Researcher: The target is a toprim domain-containing protein from Lentilactobacillus hilgardii, and the binder is an 85-residue minibinder.

Target sequence: MLGEPINIYFFESPIDSLSYLSLNQSLKDSWLVSLEGGNIQKIGVFLENALRELKPKGKVLSSINICFDRDQAGEKFLDQTIRMYEGTKITFTDKRPKPIEGKTKTDWNDILKEEKNRKKNITL

Starting binder: SIMSLFEKIKKQMKEAQKKEAEEMKNDEDLRKKRKEFYNRLEKVRKMMKKEKDEELLAVRLIKVFFFAMEIIKKAEKKEKKRKKS

Co-folded model of the target and the binder:
Amino acid sequence: MLGEPINIYFFESPIDSLSYLSLNQSLKDSWLVSLEGGNIQKIGVFLENALRELKPKGKVLSSINICFDRDQAGEKFLDQTIRMYEGTKITFTDKRPKPIEGKTKTDWNDILKEEKNRKKNITL
Amino acid sequence: SIMSLFEKIKKQMKEAQKKEAEEMKNDEDLRKKRKEFYNRLEKVRKMMKKEKDEELLAVRLIKVFFFAMEIIKKAEKKEKKRKKS
């Protein structure tokens, strides 16, 4: 938890959330939440907690970011989440990692590894 | 809308109860869970009268929706066991 939950990021695993934080070290006023798999039913619990913390202070929940793996399961979880809140004011931003050439699936830990490899080659 | 979501959730539970095997209507665990579902839904209905924050209302209704789905899945699982025995 990095300060107030003005931005919330949902991940499938703790490793992915830590990887995302490593890639975005200036992140603040954000909750990074691991659902530990496809437990999308917990999204509502964290959204309620965030809204109840922010609204007495006159603050808004500015972004809800879905950072699931870029694979078939993550696509399904994202679609299920969006459909569940369809017709409400709750909207989600797709923040799944970009595909890596030659891989059938990608998580944020894969992106971190790729970035560290790229920086190592550039520095040398 | 919030009212539309409320009615959809209520309708899904009522339709699931119509489709249940007769034996599931007498299951004490399911009866208690269905009673709790209607209690939670009623609490949100009362909240809708006072609360104007549609984000908060939507989140509360979706939590009740997941509880309904839990009950429906449990009833389906029990029906499958009955058919196998």
């Amino acid at each position: 938890m990095l300060g107030e939950p003005i931005n919330i990021y949902f991940f499938e695993s703790p490793i992915d959330s830590l990887s995302y934080l490593s890639l975005n070290q200036s992140l603040k006023d954000s909750w990074l939440v691991s659902l530990e798999g496809g437990n999308i039913q917990k999204i509502g619990v964290f959204l309620e907690n965030a809204l109840r913390e922010l609204k007495p202070k006159g603050k808004v929940l500015s972004s809800i970011n879905i950072c699931f793996d870029r694979d078939q399961a993550g696509e399904k979880f994202l679609d299920q989440t969006i459909r569940m809140y369809e017709g409400t004011k709750i909207t989600f931003t797709d923040k799944r990692p970009k595909p890596i050439e030659g891989k059938t699936k990608t998580d944020w830990n894969d992106i971190l590894k790729e970035e560290k490899n790229r920086k190592k080659n550039i520095t040398l | 809308s919030i009212m539309s979501l409320f009615e959809k959730i209520k309708k899904q539970m009522k339709e699931a109860q119509k489709k249940e095997a007769e034996e599931m209507k007498n299951d004490e665990d399911l009866r208690k869970k269905r009673k709790e579902f209607y209690n939670r839904l009623e609490k949100v209905r009362k909240m809708m009268k006072k609360e104007k924050d549609e984000e908060l209302l939507a989140v509360r209704l979706i939590k009740v929706f997941f509880f309904a789905m839990e009950i429906i899945k449990k009833a389906e699982k029990k029906e499958k066991k009955r058919k196998k025995s």

Where do they meet?

Modeller: The binder's third helix lies against two helical stretches of the target and a neighbouring loop, where hydrophobic residues sit among charged ones. All the structures and effects we discuss are computed predictions for that interface, not measurements.

Researcher: What does mutating the binder from E to F at position 55 do?

Modeller: The design ranks lower, so the start remains the running best. E55 rests against target L51 and I90 and forms a salt bridge with target K55. Phenylalanine cannot make that bridge, and no reliable pose emerges.

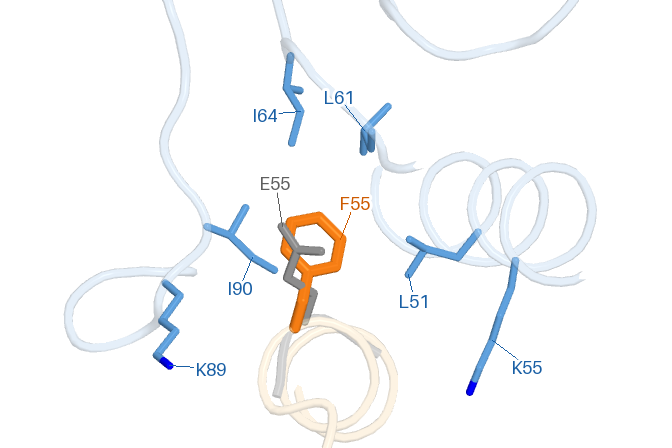
E to F at position 55 near target L51, K55 and I90, with the old side chain gray, the new orange and target residues blue. Throughout, dashed lines are the polar contacts of just the one model drawn; the text goes by what most predictions agree on, which may be fewer bonds.

Researcher: And E to W at position 55, with F to H at position 66?

Modeller: This is a poorer predicted binder, and is set aside. It removes the same charge, plus the phenyl ring touching target I40, Q41 and M84. Its placement is too uncertain to read new contacts.

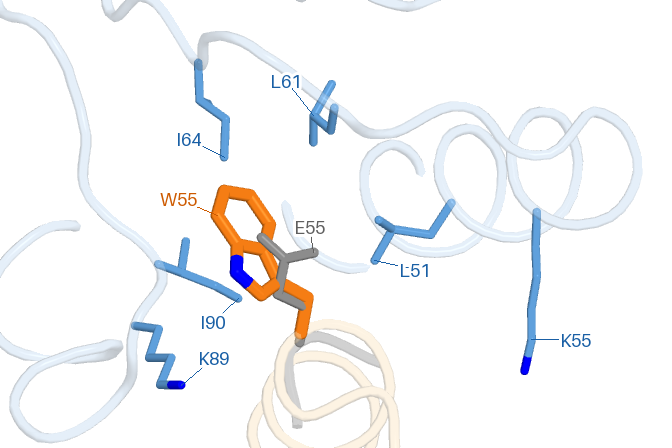
E to W at position 55, near target L51, K55 and I90.

Researcher: What about Q to F at position 17 and R to L at position 60?

Modeller: The pair is predicted to boost binding and becomes the running best. Position 17 has no consistent target contact either way. R60 pairs with target E48 but sits near the like-charged target R52. Leucine still touches E48, and relieving that repulsion may outweigh losing the salt bridge, though neither mutation is isolated.

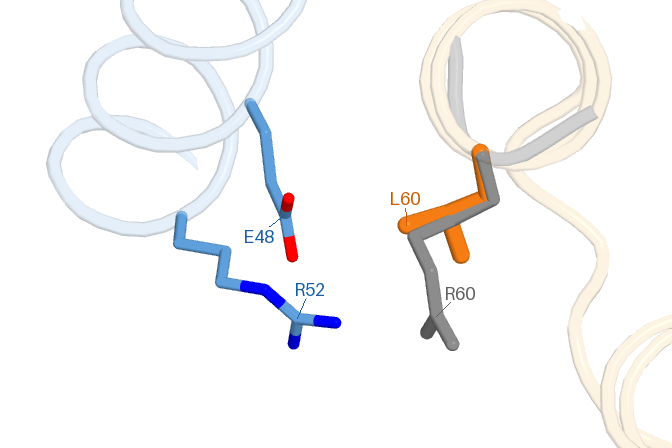
R to L at position 60, beside target E48 and R52.

Researcher: Take L to A at position 5, E to D at position 54 and V to P at position 59.

Modeller: The design ranks lower and is dropped. The pose shifts, and A5 meets target Y85, but the shorter D54 loses the salt bridge to target K89. P59 gains target L51 while leaving G44 and I90, and proline may also strain the helix.

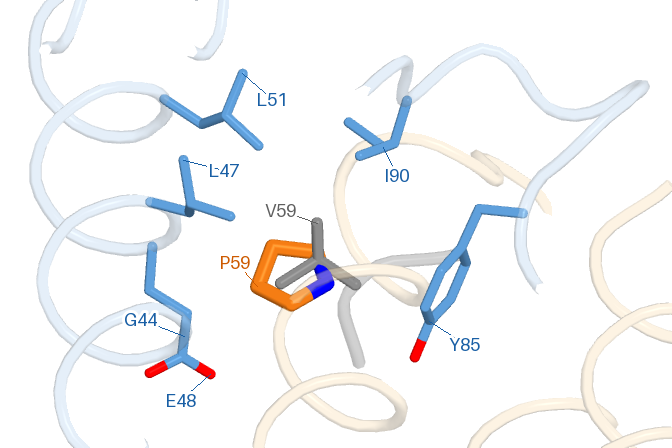
V to P at position 59, near target G44, L47, L51 and I90.

Researcher: How does K to N at position 63 fare?

Modeller: It gives a better predicted binder, our new running best. Lysine forms a salt bridge with target E48. Asparagine hydrogen-bonds to both E48 and the backbone of target G44. Glycine leaves its backbone accessible, which probably suits a short amide.

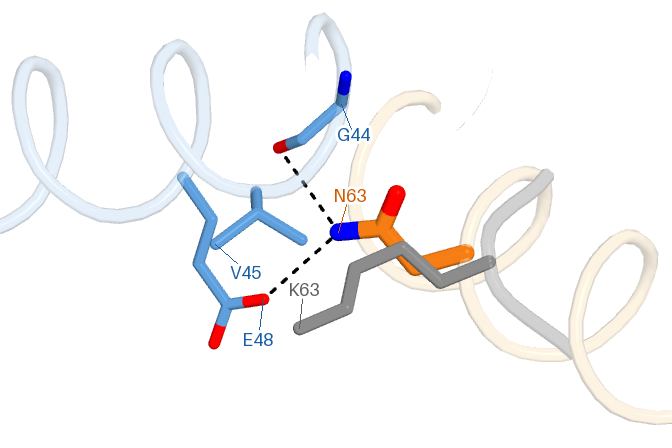
K to N at position 63, beside target G44, V45 and E48.

Researcher: Suppose we make E to D at position 55 and L to A at position 56.

Modeller: That ranks far lower and is discarded. Both original residues lean on target L51, with E55 also reaching I90. Their shorter replacements only graze the surface and the pose moves, suggesting this patch needs more reach.

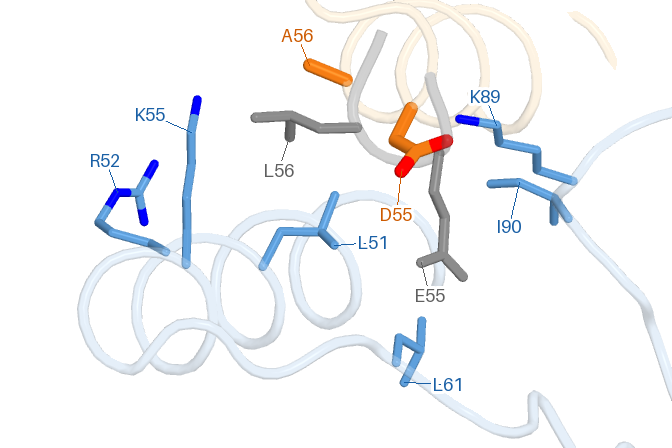
E to D at position 55 and L to A at position 56, near target L51 and I90.

Researcher: What of E to Y at position 55, V to F at position 59 and E to L at position 70?

Modeller: They are predicted to diminish binding greatly, so none stays. Y55 adds a hydrogen bond to target L61's backbone, F59 reaches target I64, and L70 settles against target I40 and Q41. However, the binder shifts and loses salt bridges to target K55 and K89. The rings may be too bulky for the earlier fit.

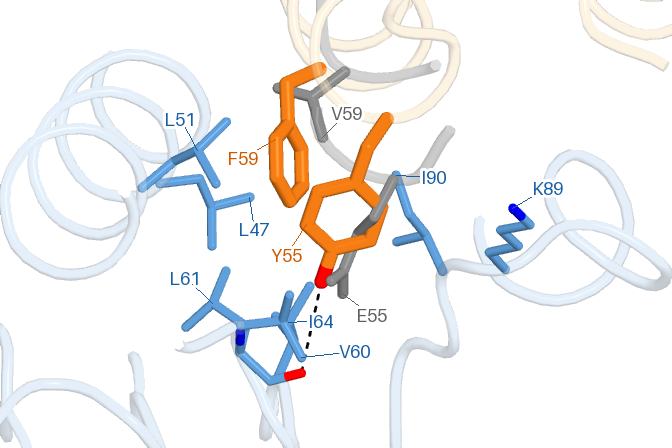
V to F at position 59 and E to Y at position 55, near target L51, L61 and I64.

Researcher: And M to E at position 47, V to L at position 59 and F to Q at position 66?

Modeller: A much poorer predicted binder, also dropped. E47 gains a salt bridge with target R52, while binder E54 loses one with K89. L59 trades target L51 for G44 and Y85. Q66 keeps phenylalanine's neighbours but is polar, perhaps a poor match for target M84. The contacts single out no cause.

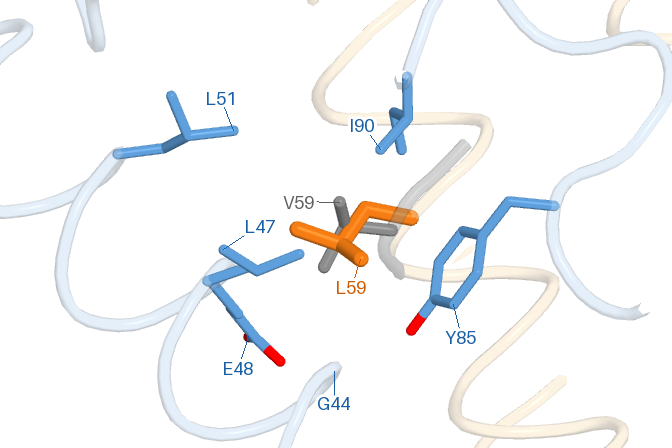
V to L at position 59, among target G44, L47, L51 and Y85.

Researcher: What happens with N to I at position 63?

Modeller: It ranks far lower, so asparagine stays. Isoleucine touches target G44 and V45 but cannot make either hydrogen bond, and the pose shifts. Hydrophobic contact seems a poor substitute here.

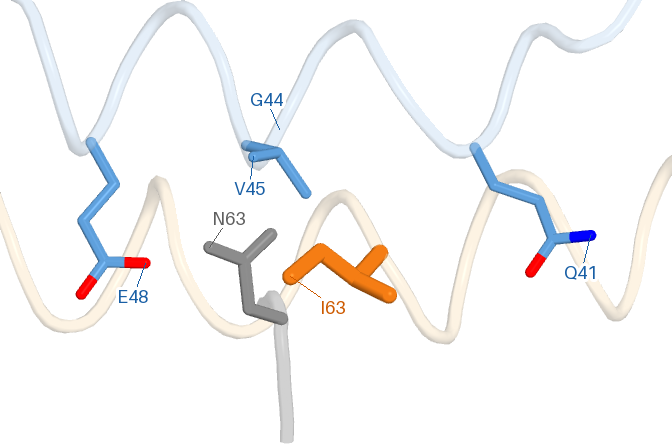
N to I at position 63, near target G44, V45 and E48.

Researcher: And N to H at position 63?

Modeller: Predicted binding is sharply diminished, and asparagine stays again. Histidine keeps the hydrogen bond to target E48 but loses the one to G44's backbone. Polarity alone is apparently insufficient, and the ring may fit poorly.

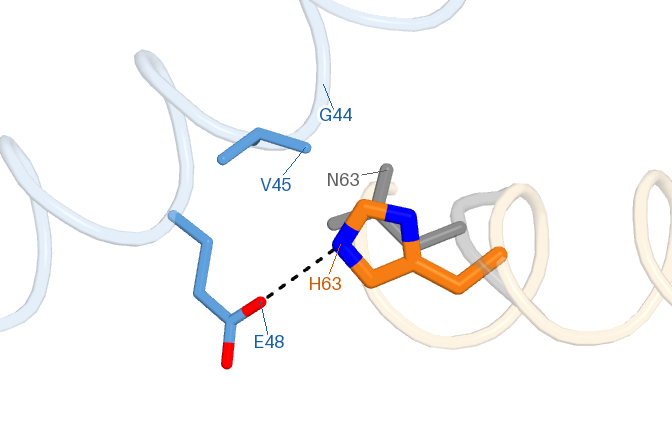
N to H at position 63, beside target G44, V45 and E48.

Researcher: How about D to I at position 53 and E to M at position 55?

Modeller: The design ranks much lower and is set aside. Two acids near target K55 become hydrophobic, which may weaken charge complementarity. Without a trustworthy pose, that remains a guess.

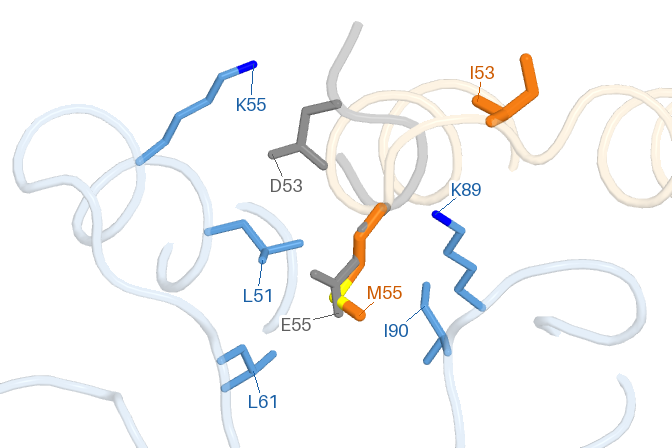
E to M at position 55 and D to I at position 53, near target L51 and K55.

Researcher: Consider E to F at position 55 with N to Q at position 63.

Modeller: It is a poorer predicted binder, so the running best holds. Q63 preserves both of asparagine's hydrogen bonds, and F55 adds target L61 and K89, but binder V59 loses target L51 and I90. F55 also ranks lower alone on the starting design, making it the likelier cause.

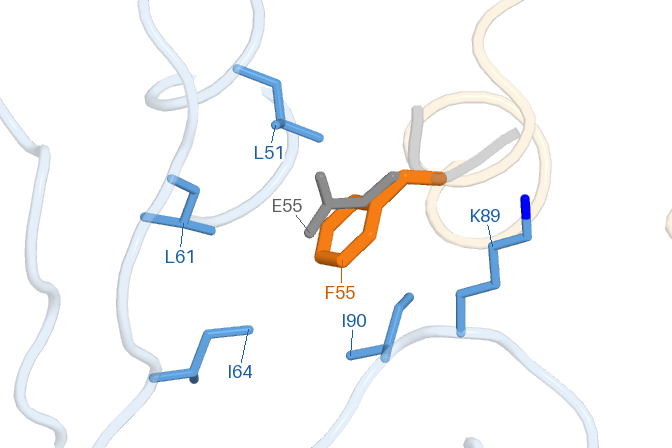
E to F at position 55, among target L51, L61, K89 and I90.

Researcher: What does N to V at position 63 give?

Modeller: A far lower rank, and it is not kept. No dependable pose is found, but valine, like isoleucine, has no side-chain group to replace the hydrogen bonds to target G44 and E48.

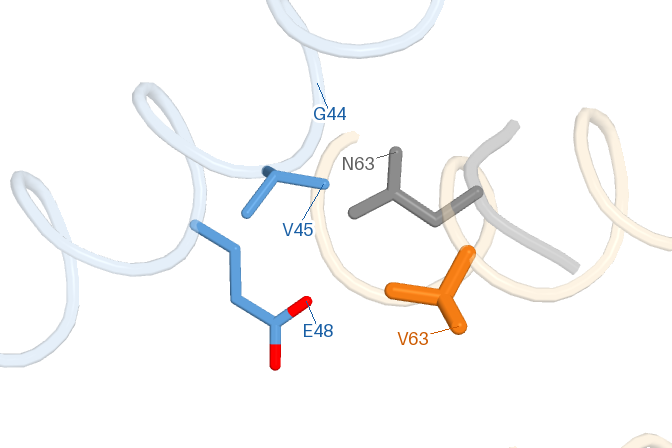
N to V at position 63, laid onto the earlier design's pose beside target G44, V45 and E48.

Researcher: And A to E at position 58 with I to L at position 62?

Modeller: This ranks higher and becomes the running best. Where alanine touches only target T88, glutamate lies along T88, K89 and I90 and hydrogen-bonds to the backbone of the latter two, plausibly anchoring the loop. L62 exchanges target M84 for F92, and both new residues hydrogen-bond through their backbones to target Y85. The pose shifts, bringing the binder's first helix onto M84. The credit belongs to the pair.

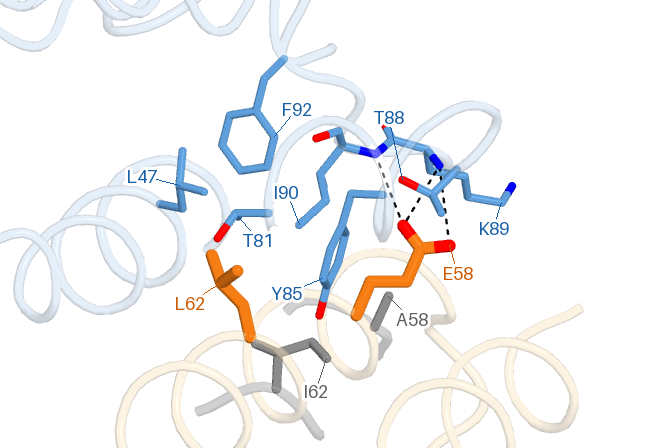
I to L at position 62 and A to E at position 58, near target Y85, K89, I90 and F92.

Researcher: What about L to W at position 62 and E to M at position 70?

Modeller: The result is a far poorer predicted binder with no convincing pose, so neither is kept. E70 only brushes target Q41, whereas L62 nestles against target Y85 and F92. Tryptophan may be too large there.

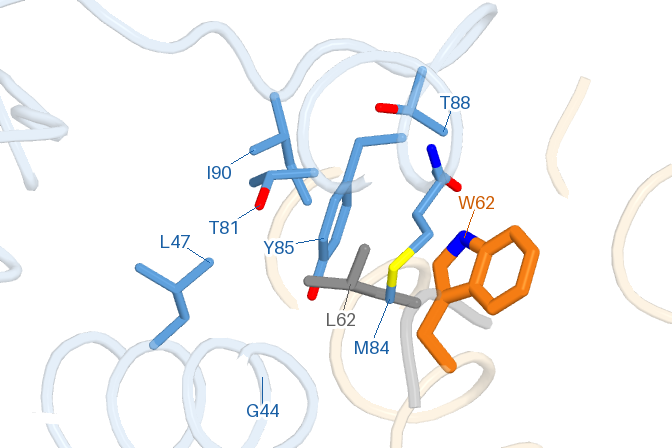
L to W at position 62, near target L47, M84 and Y85.

Researcher: Take Q to E at position 12, L to I at position 56 and E to D at position 70.

Modeller: Together they are predicted to boost binding and form the new running best. Position 12 still touches target M84, and position 70 stays marginal. L56 makes only glancing contact by now, whereas I56 sits against target L51, R52 and K55. Binder E51 also gains a salt bridge with R52. That closer fit may explain the gain, though no mutation is isolated.

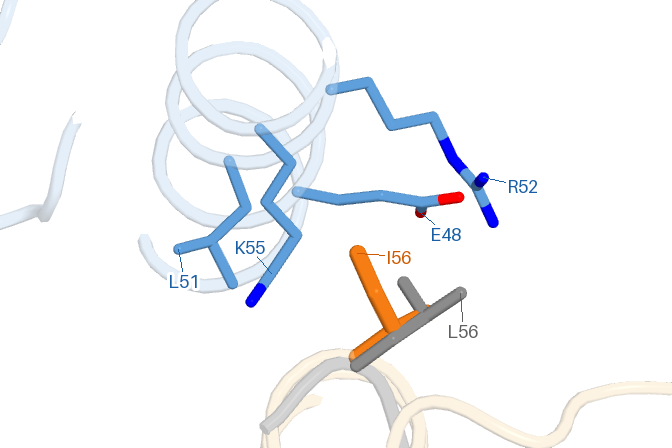
L to I at position 56, beside target L51, R52 and K55.

Researcher: And F to M at position 65, F to Y at position 66 and D to Q at position 70?

Modeller: The design ranks far lower and is dropped. F65 covers target T81 and M84, while methionine finds no lasting contact. Y66 keeps target I40 but swaps I43, F77 and T81 for Q41 and M84, perhaps because its hydroxyl resists burial. Position 70 remains peripheral.

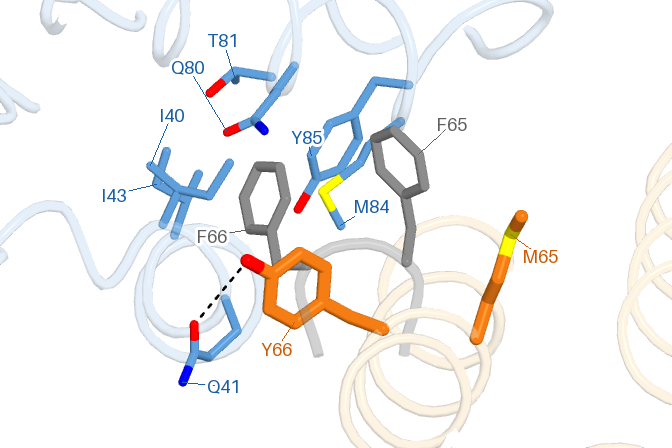
F to Y at position 66 and F to M at position 65, near target I40, I43, T81 and M84.

Researcher: Which design is best overall?

Modeller: The one carrying E12, F17, I56, E58, L60, L62, N63 and D70. It ranks far higher than the start and has a confidently predicted interface, though real binding is unknown.

Its sequence is: SIMSLFEKIKKEMKEAFKKEAEEMKNDEDLRKKRKEFYNRLEKVRKMMKKEKDEEILEVLLLNVFFFAMDIIKKAEKKEKKRKKS

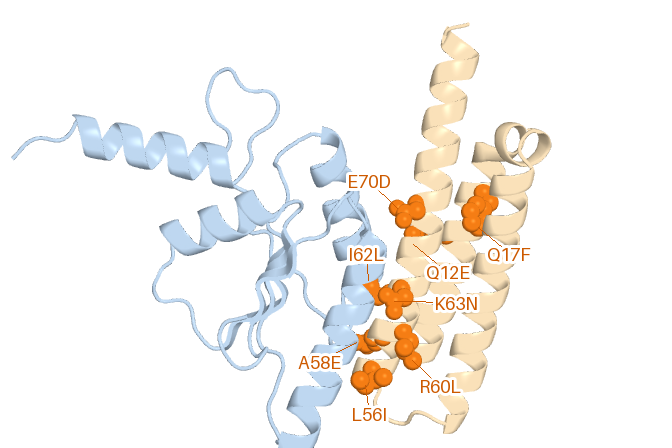
The final complex, with the target pale blue, the binder pale orange and side chains that differ from the start as orange spheres.

Researcher: So what does this target want?

Modeller: The predictions favor a hydrophobic face on the binder's third helix: I56 against target L51, compact V59 against L47 and I90, L62 against Y85 and F92, and F65 and F66 over the patch spanning I40, F77, T81 and M84. Binder L5 and I9 also cover M84.

Among the polar positions, they favor a short amide at 63 for target G44's backbone, and glutamate at 58 for the loop backbone. Glutamate at 55 meets target L51 and K55, with binder D53 and E51 pairing with K55 and R52.

They argue against replacing E55, or putting a hydrophobic residue or histidine at 63. More tentatively, since these come with other mutations, they disfavor proline or larger residues at 59, tryptophan at 62, alanine at 56, losing either phenylalanine at 65 or 66, and a positive charge at 60 beside target R52.